# Side-chain swaps in a nanobody directed at a bacterial isochorismatase family protein

Target, a bacterial isochorismatase family protein: LEELLKAHQIEQLVITGMMTHICIDYGTRAAKELGYQPILIGDATATRDLNHNGKTVKAEDVQTAFLATLGIFASVQNTAEFLAKF

Starting nanobody, numbered sequentially along the chain: QVQLQESGGGLVQAGGSLRLSCAASGNTHSINIMGWYRQAPGKEREFVAGIILHVEAYADSVKGRFTISRDNAKNTVYLQMNSLKPEDTAVYYCAAYLLYYSDAYWGQGTQVTVSS

This is the structural model for those sequences.
């Protein structure tokens, strides 16, 4: 996929899906490292409760924390913001 | 490689309903982003409603009156337009955005005319 995207000189990637804390997080950071401009559609991503050493972080807090951090690497938008630009 | 065909437009009295359809053909397997836009004569095209995966979005002017939906088996997206007003008169365009490209694909448009 990387080689195909580079061959076509694609600059921006729209990122949606799940799970925010795993595939979305990795994919967003990897796209940025590879020189793309990721657009992350925050309301089109989802995650789940996480547990570490007996401490539970609820899905809504996991989502917020990861979207906040991913804003360093990507333009984080919601569905309405993205679609209004056409 | 993606072609969009709108249908379902027409003339309707204020307060009435119409259902627009947009059928996608060609290389459609990754179409996750679709939307409806409209353009009235002498005005710029504006966003009406759209869907990314399962998340719906609406312009404020149509919220509560219009509903977007999709049928993935038919590669078709629908716009149910209720409580139509003369201000909704426009050419309605379907658009699709592919994840790999920065450009949207556009249909040819369908005319919706709402009479008083």
């Amino acid at each position: 996929l990387e080689e195909l995207l580079k061959a076509h000189q694609i600059e921006q990637l729209v990122i949606t899906g799940m799970m925010t804390h795993i595939c979305i997080d990795y994919g967003t950071r990897a796209a940025k490292e590879l020189g793309y401009q990721p657009i992350l559609i925050g309301d089109a991503t989802a995650t789940r409760d996480l547990n570490h050493n007996g401490k539970t972080v609820k899905a809504e807090d996991v989502q917020t924390a990861f979207l906040a951090t991913l804003g360093i690497f990507a333009s984080v938008q919601n569905t309405a913001e993205f679609l209004a630009k056409f | 490689q993606v072609q969009l065909q709108e249908s379902g437009g027409g003339l309707v009295q204020a307060g009435g309903s119409l259902r627009l359809s947009c059928a996608a053909s060609g290389n459609t397997h990754s179409i996750n982003i679709m939307g409806w836009y409209r353009q009235a004569p002498g005005k710029e095209r504006e966003f009406v409603a759209g869907i990314i995966l399962h998340v719906e979005a609406y312009a404020d002017s149509v919220k509560g009156r219009f509903t977007i939906s999709r049928d993935n088996a038919k590669n078709t997206v629908y716009l149910q337009m209720n409580s139509l007003k003369p201000e909704d008169t426009a050419v309605y365009y379907c658009a699709a955005y592919l994840l790999y490209y920065s450009d949207a694909y556009w249909g040819q448009g369908t005319q919706v005319t709402v009479s008083s």

All structures and binding effects were computed, and none was tested experimentally.

## CDR2 and CDR3 contacts

When Gly50 to Gln and Ala57 to Leu were introduced into CDR2 of the starting nanobody, the initial reference, predicted binding was greatly weakened. Gly50 had grazed target Leu83, while Ala57 had rested against target Thr79 and Ala80. The larger side chains may have crowded these helical residues, but no reliable pose emerged to show it.

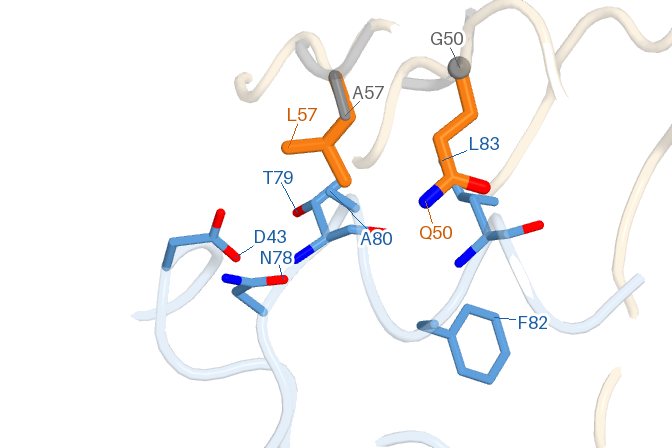
Gly50 to Gln and Ala57 to Leu overlaid on the earlier pose near target Thr79, Ala80 and Leu83, with old side chains gray, new ones orange and target residues blue. The close-ups each come from a single predicted structure, whose polar contacts are dashed; a bond that most other predictions lack is treated as absent in the text.

Val55 to Ser in CDR2, with Leu99 to Asn in CDR3, boosted predicted binding, and this design became the reference. Val55 had only nestled against target Asp43, Ala44 and Thr79, whereas serine hydrogen-bonded to Thr79 and to both the side chain and backbone of Asp43. Asn99 replaced a nonpolar contact with target Val14 by hydrogen bonds to its backbone. Satisfying these polar groups probably outweighed a lost contact between binder Leu53 and target Thr16.

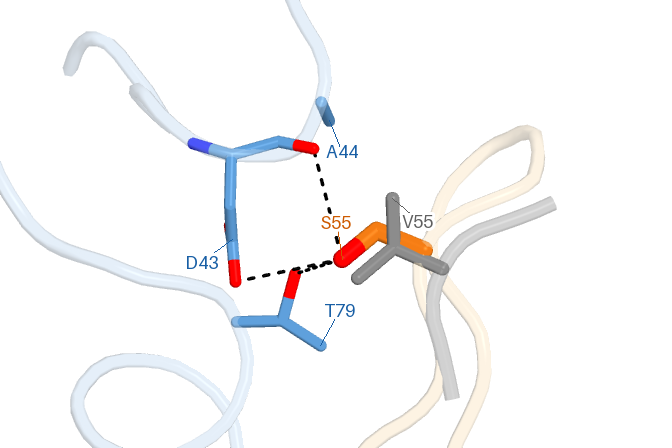
Val55 to Ser beside target Asp43, Ala44 and Thr79.

Ile52 to Tyr with Tyr97 to Trp impaired modeled binding. Binder Ile52 had fitted among target Ile41, Ala44, Thr79, Phe82 and Leu83. Tyrosine kept only Ala44 of these, reaching instead to target Thr16 and the Gly17 backbone. Trp97 exchanged target Val14 for Leu83, and the pose shifted, suggesting that the larger rings fitted poorly.

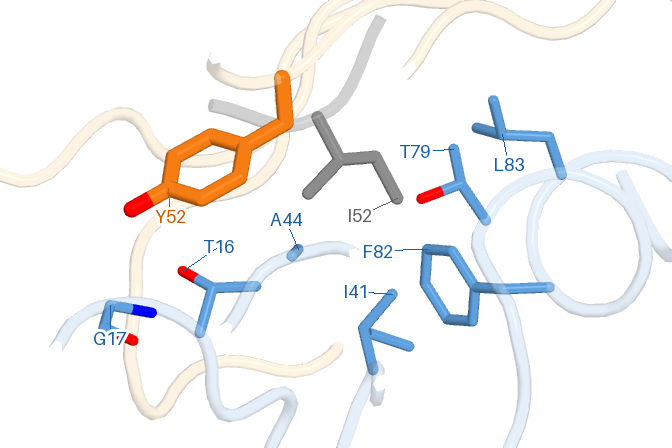
Ile52 to Tyr among target Thr16, Gly17, Ile41, Phe82 and Leu83.

The design combining Ile52 to Asp, Tyr97 to His, Asn99 to Ile and Ser102 to Met was classed as reducing predicted affinity. Asp52 hydrogen-bonded to target Thr79 but left the hydrophobic patch and brought a like charge near target Asp43. In the shifted pose, His97 lost contact with target Val14 and Ile99 made no hydrogen bonds to it. New contacts from Met102 to target Gln12, Ile39 and Phe82 apparently could not compensate.

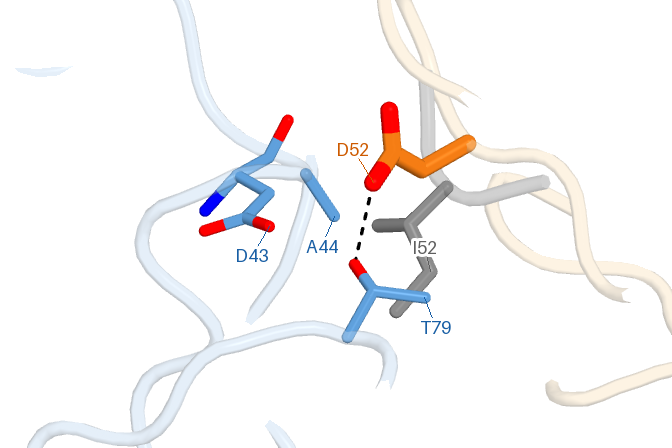
Ile52 to Asp near target Asp43, Ala44 and Thr79, with the old binder overlaid on the new pose.

## The interface rim and neighboring loop positions

Given His29 to Tyr in CDR1 and Ala96 to Ile in CDR3, the model expected essentially unaltered binding. Neither position touched the target consistently before or after, and the reference was retained.

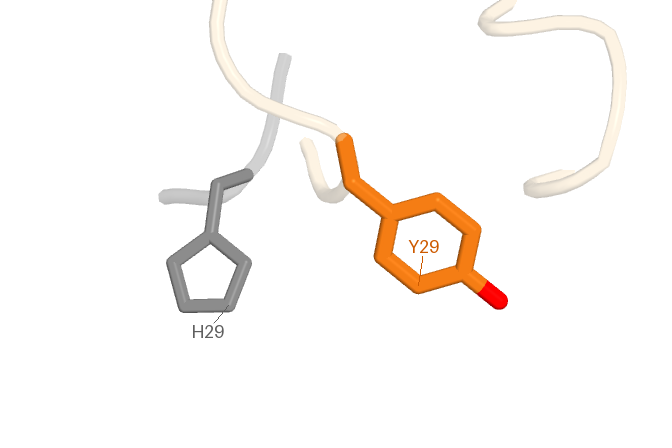
His29 to Tyr, with no target residue close enough to draw.

The design with Leu53 to Ala, Ala95 to Gly and Ala96 to Ile was expected to bind more tightly and became the reference. Leu53 had skimmed target Thr16, Gly17 and Ala44, and alanine skimmed only Thr16. Binder positions 95 and 96 made no stable contact, so any effect was presumably indirect. Binder Asn99 lost its backbone-to-backbone hydrogen bond but settled against target Leu13 and Val14, while binder Ala104 met target Phe86.

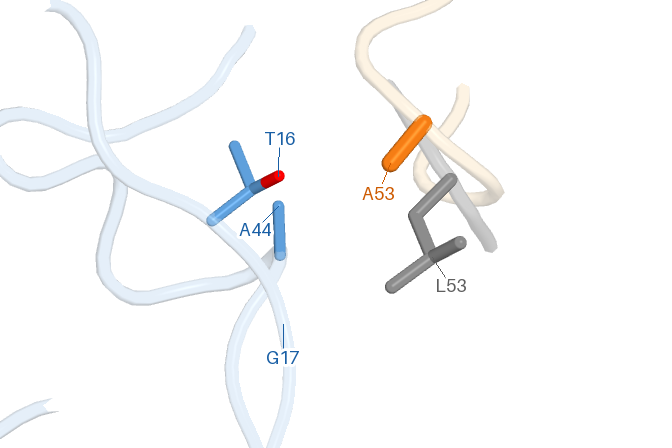
Leu53 to Ala near target Thr16, Gly17 and Ala44.

When Gly50 to Asp, Ser55 to Asn, Tyr97 to Phe and Ala104 to Leu were introduced, predicted binding fell sharply. The swaps removed two hydroxyls and added bulk where the reference met target Leu83 and Phe86. Without a credible pose, their contributions could not be separated.

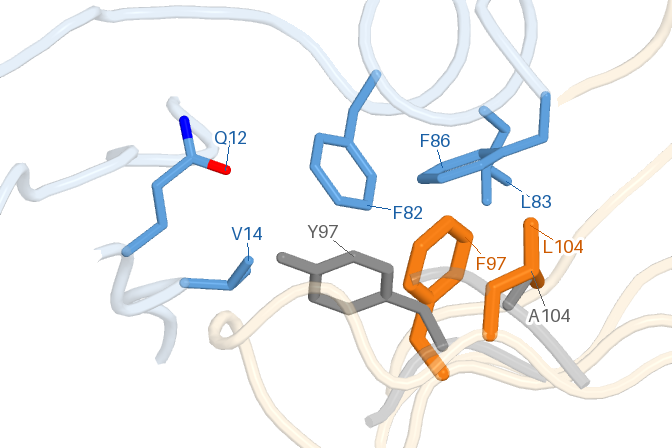
Tyr97 to Phe and Ala104 to Leu overlaid on the earlier pose near target Val14, Phe82 and Phe86.

Ile52 to Val with Ala104 to Gly reduced predicted binding. Valine reached the same target residues as isoleucine, though perhaps less snugly, and glycine gave up target Phe86. Binder Ala53 gained contact with target Thr16, but binder Asn99 lost its hold on target Leu13 and Val14, suggesting a loosened CDR3.

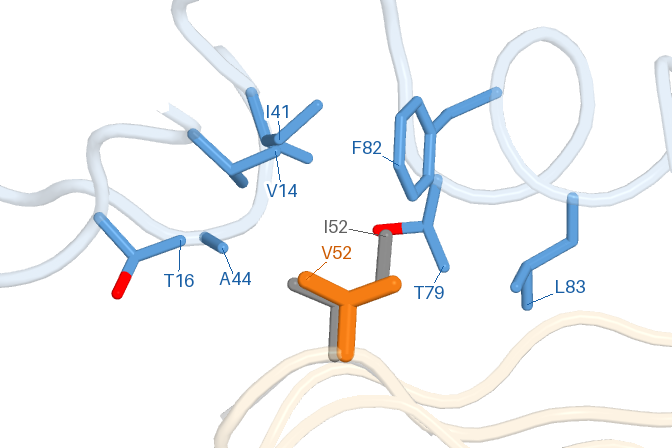
Ile52 to Val among target Ile41, Thr79, Phe82 and Leu83.

Gly50 to Asn, Ser55 to Gln and Ser102 to Asp together severely impaired predicted binding and left the pose unresolved. Asn50 added bulk near target Leu83, and Gln55 may have been too long to reproduce serine's hydrogen bonds. Asp102 put a negative charge where serine had brushed target Glu11 and Gln12, another possible cost.

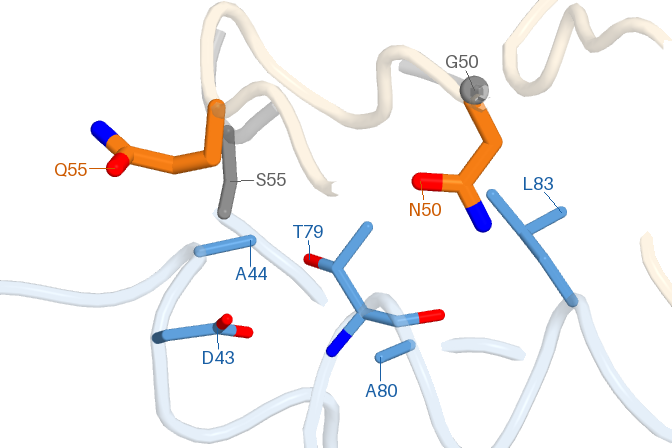
Ser55 to Gln and Gly50 to Asn overlaid on the earlier pose near target Asp43, Thr79 and Leu83.

## Contacts along the target strand and helix

The combination of Ile33 to Val and Met34 to Val in CDR1, Tyr58 to Phe in CDR2 and Leu98 to Asp in CDR3 was classed as enhancing predicted affinity and became the reference. Val33 kept target Val14 and Phe82, Val34 still grazed target Leu83, and the other two sites remained out of steady contact. The gains lay elsewhere: binder Asn32 hydrogen-bonded to target Thr16, binder Ala53 leaned on that residue, and binder Tyr97 bonded to the target Gln12 backbone. The loops may have seated more closely, although no single swap could be credited.

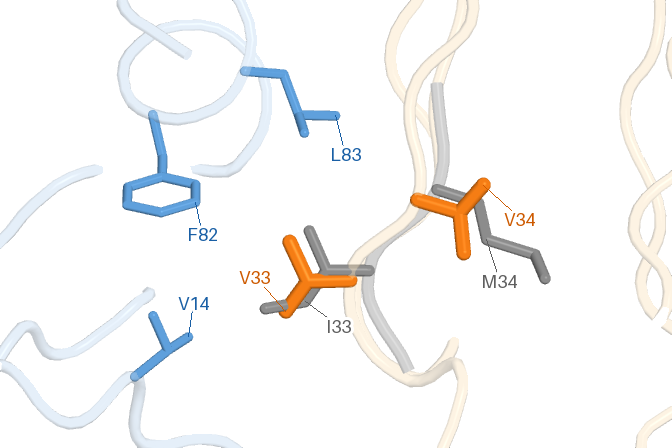
Ile33 to Val and Met34 to Val near target Val14, Phe82 and Leu83.

Given Gly50 to Asn, Ile52 to Val and Tyr97 to Trp, the model expected much diminished binding and could not place the nanobody with confidence. Tryptophan lacked the hydroxyl of Tyr97, and valine offered less surface to the target's hydrophobic patch. Every design so far that enlarged binder position 50 had lost its pose, hinting at limited room there.

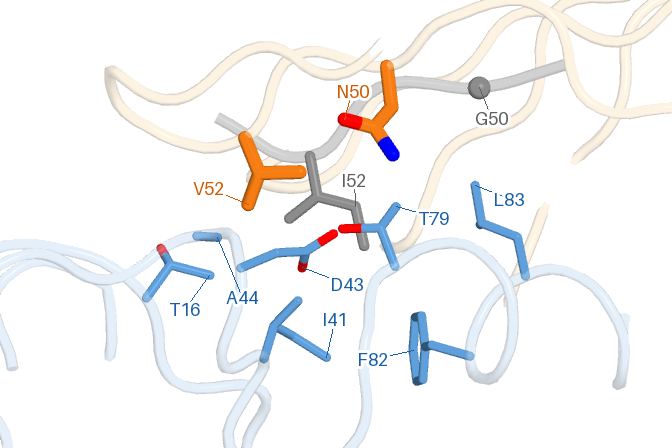
Ile52 to Val and Gly50 to Asn near target Ile41, Thr79, Phe82 and Leu83.

The design with Asn99 to Phe and Ser102 to Thr was expected to bind far less tightly than the reference. Phe99 still touched target Val14 but lost the hydrogen bond to its backbone and the contact with target Leu13. Ser102 had lain against target Glu11 and bonded to the Gln12 backbone, whereas threonine only brushed Gln12. Hydrogen bonds from binder Asn32 and Tyr97 also vanished, suggesting that the polar contacts along this strand supported one another.

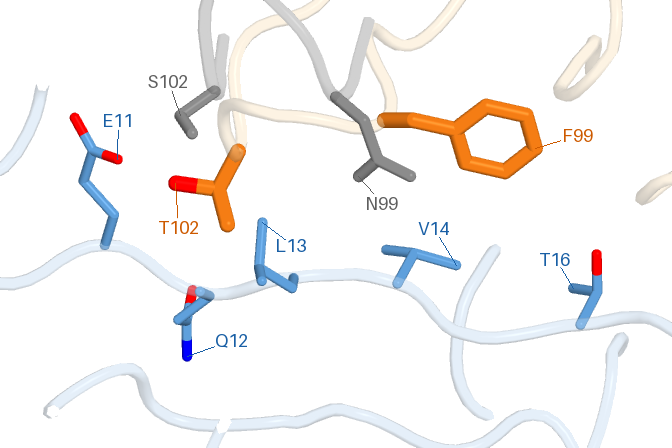
Asn99 to Phe and Ser102 to Thr along target Glu11, Gln12, Leu13 and Val14.

When Gly50 to Ser and Tyr97 to Ser were introduced, predicted binding was greatly weakened and no dependable pose remained. Ser97 was presumably too short to span target Gln12, Val14, Phe82 and Phe86 as tyrosine had. The accompanying swap left it unclear whether even serine was too large at binder position 50.

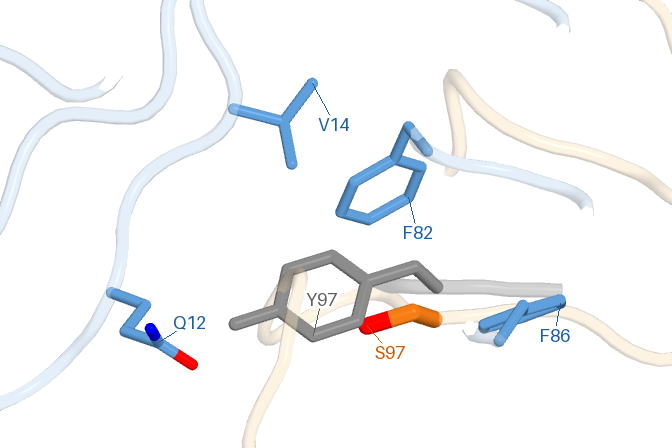
Tyr97 to Ser overlaid on the earlier pose near target Gln12, Val14, Phe82 and Phe86.

## The CDR2 turn and CDR3 side chains

Glu56 to Pro with Asp103 to Arg boosted predicted binding, and the design became the reference. Binder position 56 only grazed target Thr79 and position 103 made no lasting contact, before or after, so contacts did not explain the gain. Proline may have stiffened CDR2, or removing two acidic groups may have suited a site bearing target Glu11 and Asp43.

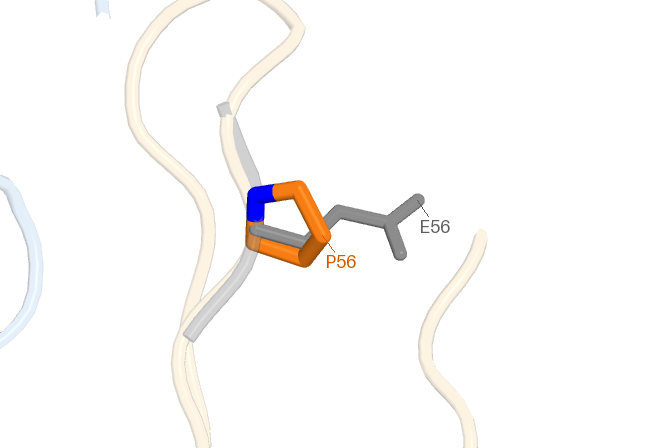
Glu56 to Pro, with no target residue close enough to draw.

Ile52 to Val, Ser55 to Ile, Tyr97 to Phe and Asn99 to Asp together strongly impaired modeled binding. Val52 and Asp99 kept their predecessors' partners. Ile55, however, could not hydrogen-bond to target Asp43 or Thr79, and Phe97 lost both the bond to target Gln12 and the contact with target Phe82. The two missing hydroxyls were a plausible cause.

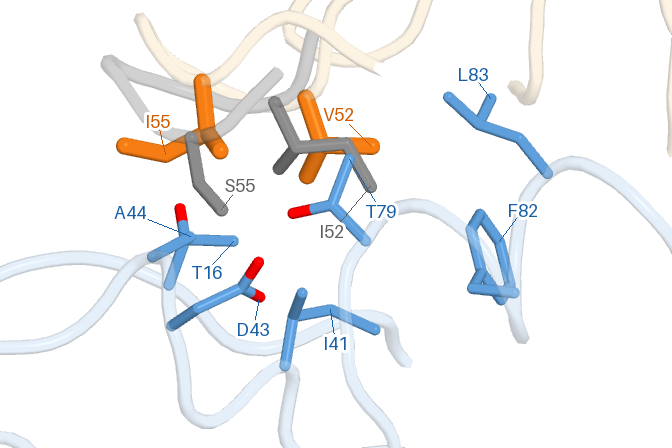
Ile52 to Val and Ser55 to Ile near target Ile41, Asp43, Thr79 and Leu83.

The set of Ala53 to Val, Tyr97 to Gln and Ala104 to Gln was classed as greatly reducing predicted affinity. Val53 pressed on target Thr16, while binder Asn32 lost its hydrogen bond there. Gln97 kept target Val14 and Phe86 but lost Phe82 and the Gln12 bond. Gln104 still met target Phe86, though amides probably suited this aromatic surface poorly.

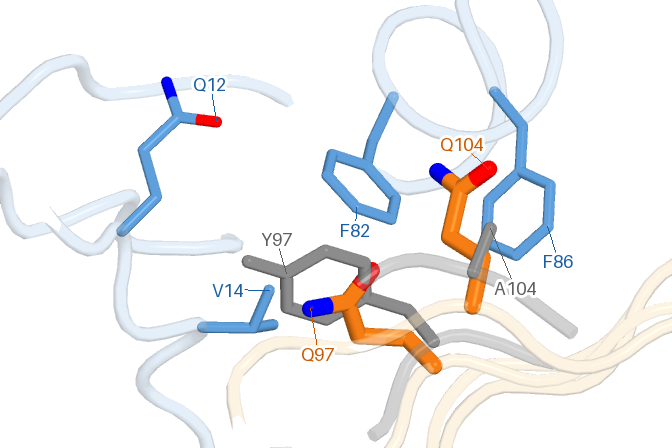
Tyr97 to Gln and Ala104 to Gln near target Gln12, Val14, Phe82 and Phe86.

Given Ser55 to Tyr and Tyr97 to Phe, the model expected diminished binding. Tyr55 lay against target Asp43 and Ala44 but made none of serine's hydrogen bonds, suggesting that the hydroxyl needed a short side chain. Phe97 touched target Gln12 without bonding to it and again lost target Phe82.

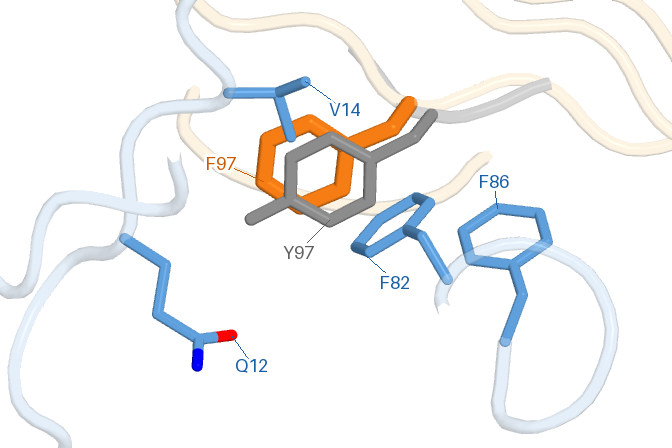
Tyr97 to Phe among target Gln12, Val14, Phe82 and Phe86.

The design with Val34 to Ser, Ala53 to Met, Tyr97 to Glu and Asn99 to Glu was expected to bind far less tightly, and its pose was uncertain. The first two sites had made only glancing contacts. The glutamates replaced residues that lay against target Leu13, Val14, Phe82 and Phe86, where burying charge would likely be costly.

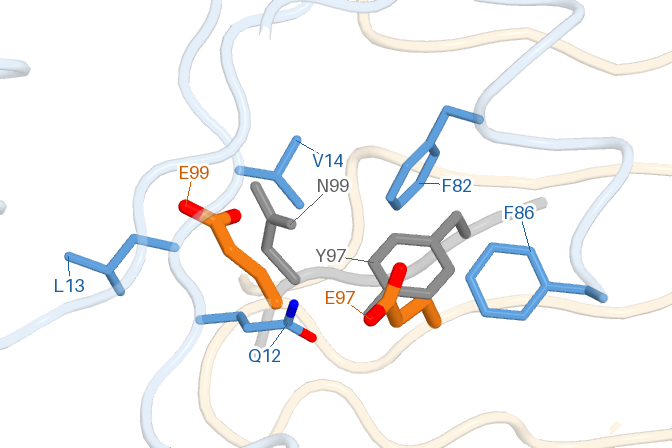
Tyr97 to Glu and Asn99 to Glu near target Leu13, Val14, Phe82 and Phe86.

When Ile52 to Lys and Tyr97 to Gly were introduced, predicted binding dropped steeply, with no trustworthy pose. Lysine put a charge where isoleucine had met target Ile41, Phe82 and Leu83, and glycine removed the ring covering target Val14 and Phe86. Both hydrophobic anchors were probably lost.

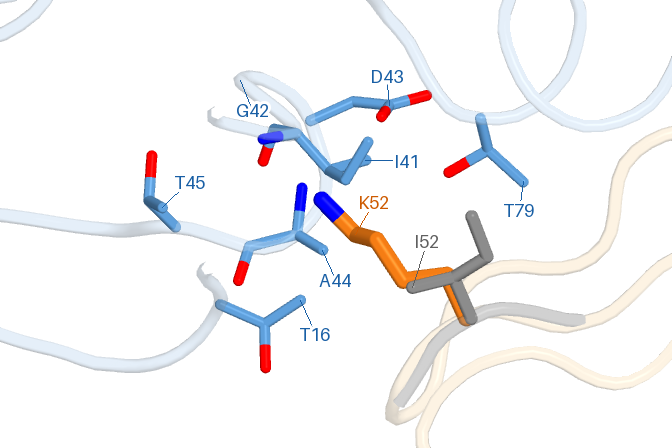
Ile52 to Lys overlaid on the earlier pose near target Ile41, Asp43, Ala44 and Thr79.

## The complex and the target's preferences

The best design was the reference established by Glu56 to Pro and Asp103 to Arg. It also retained Val33, Val34, Ala53, Ser55, Phe58, Gly95, Ile96, Asp98 and Asn99. It was predicted to bind far better than the starting nanobody, through a confidently modeled interface.

Its sequence: QVQLQESGGGLVQAGGSLRLSCAASGNTHSINVVGWYRQAPGKEREFVAGIIAHSPAFADSVKGRFTISRDNAKNTVYLQMNSLKPEDTAVYYCGIYDNYYSRAYWGQGTQVTVSS

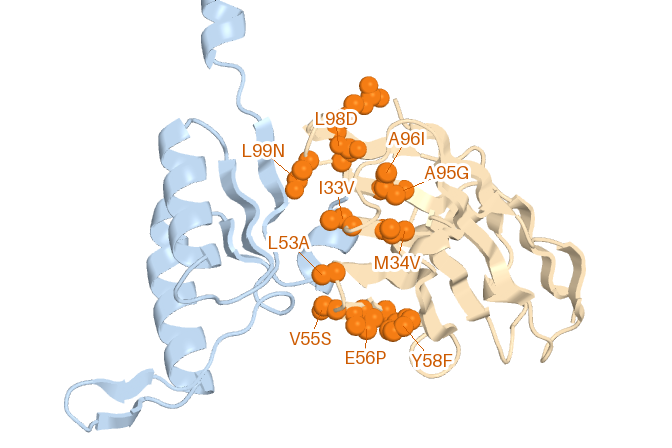
The final complex, with the target pale blue, the binder pale orange and side chains that differ from the start shown as orange spheres.

The predictions favored a hydrophobic center edged by hydrogen bonds. Binder Ile52 and Val33 covered the patch around target Val14, Ile41, Phe82 and Leu83, while Tyr97 combined aromatic packing with a bond to the target Gln12 backbone. Binder Tyr37, Arg45, Phe47 and Trp106, all untested framework residues, held the target's Leu83 to Phe86 stretch, aided by the small Ala104. At the edges, the models favored short polar binder residues: Ser55 for target Asp43 and Thr79, Asn32 for target Thr16, and Asn99 and Ser102 for the backbone of target Val14 and Gln12.

The predictions argued against enlarging binder Gly50, replacing Ile52 or Tyr97, putting bulk at position 55, or placing charge against the hydrophobic center. Because swaps were always tested in groups, these preferences remained inferences from recurring patterns.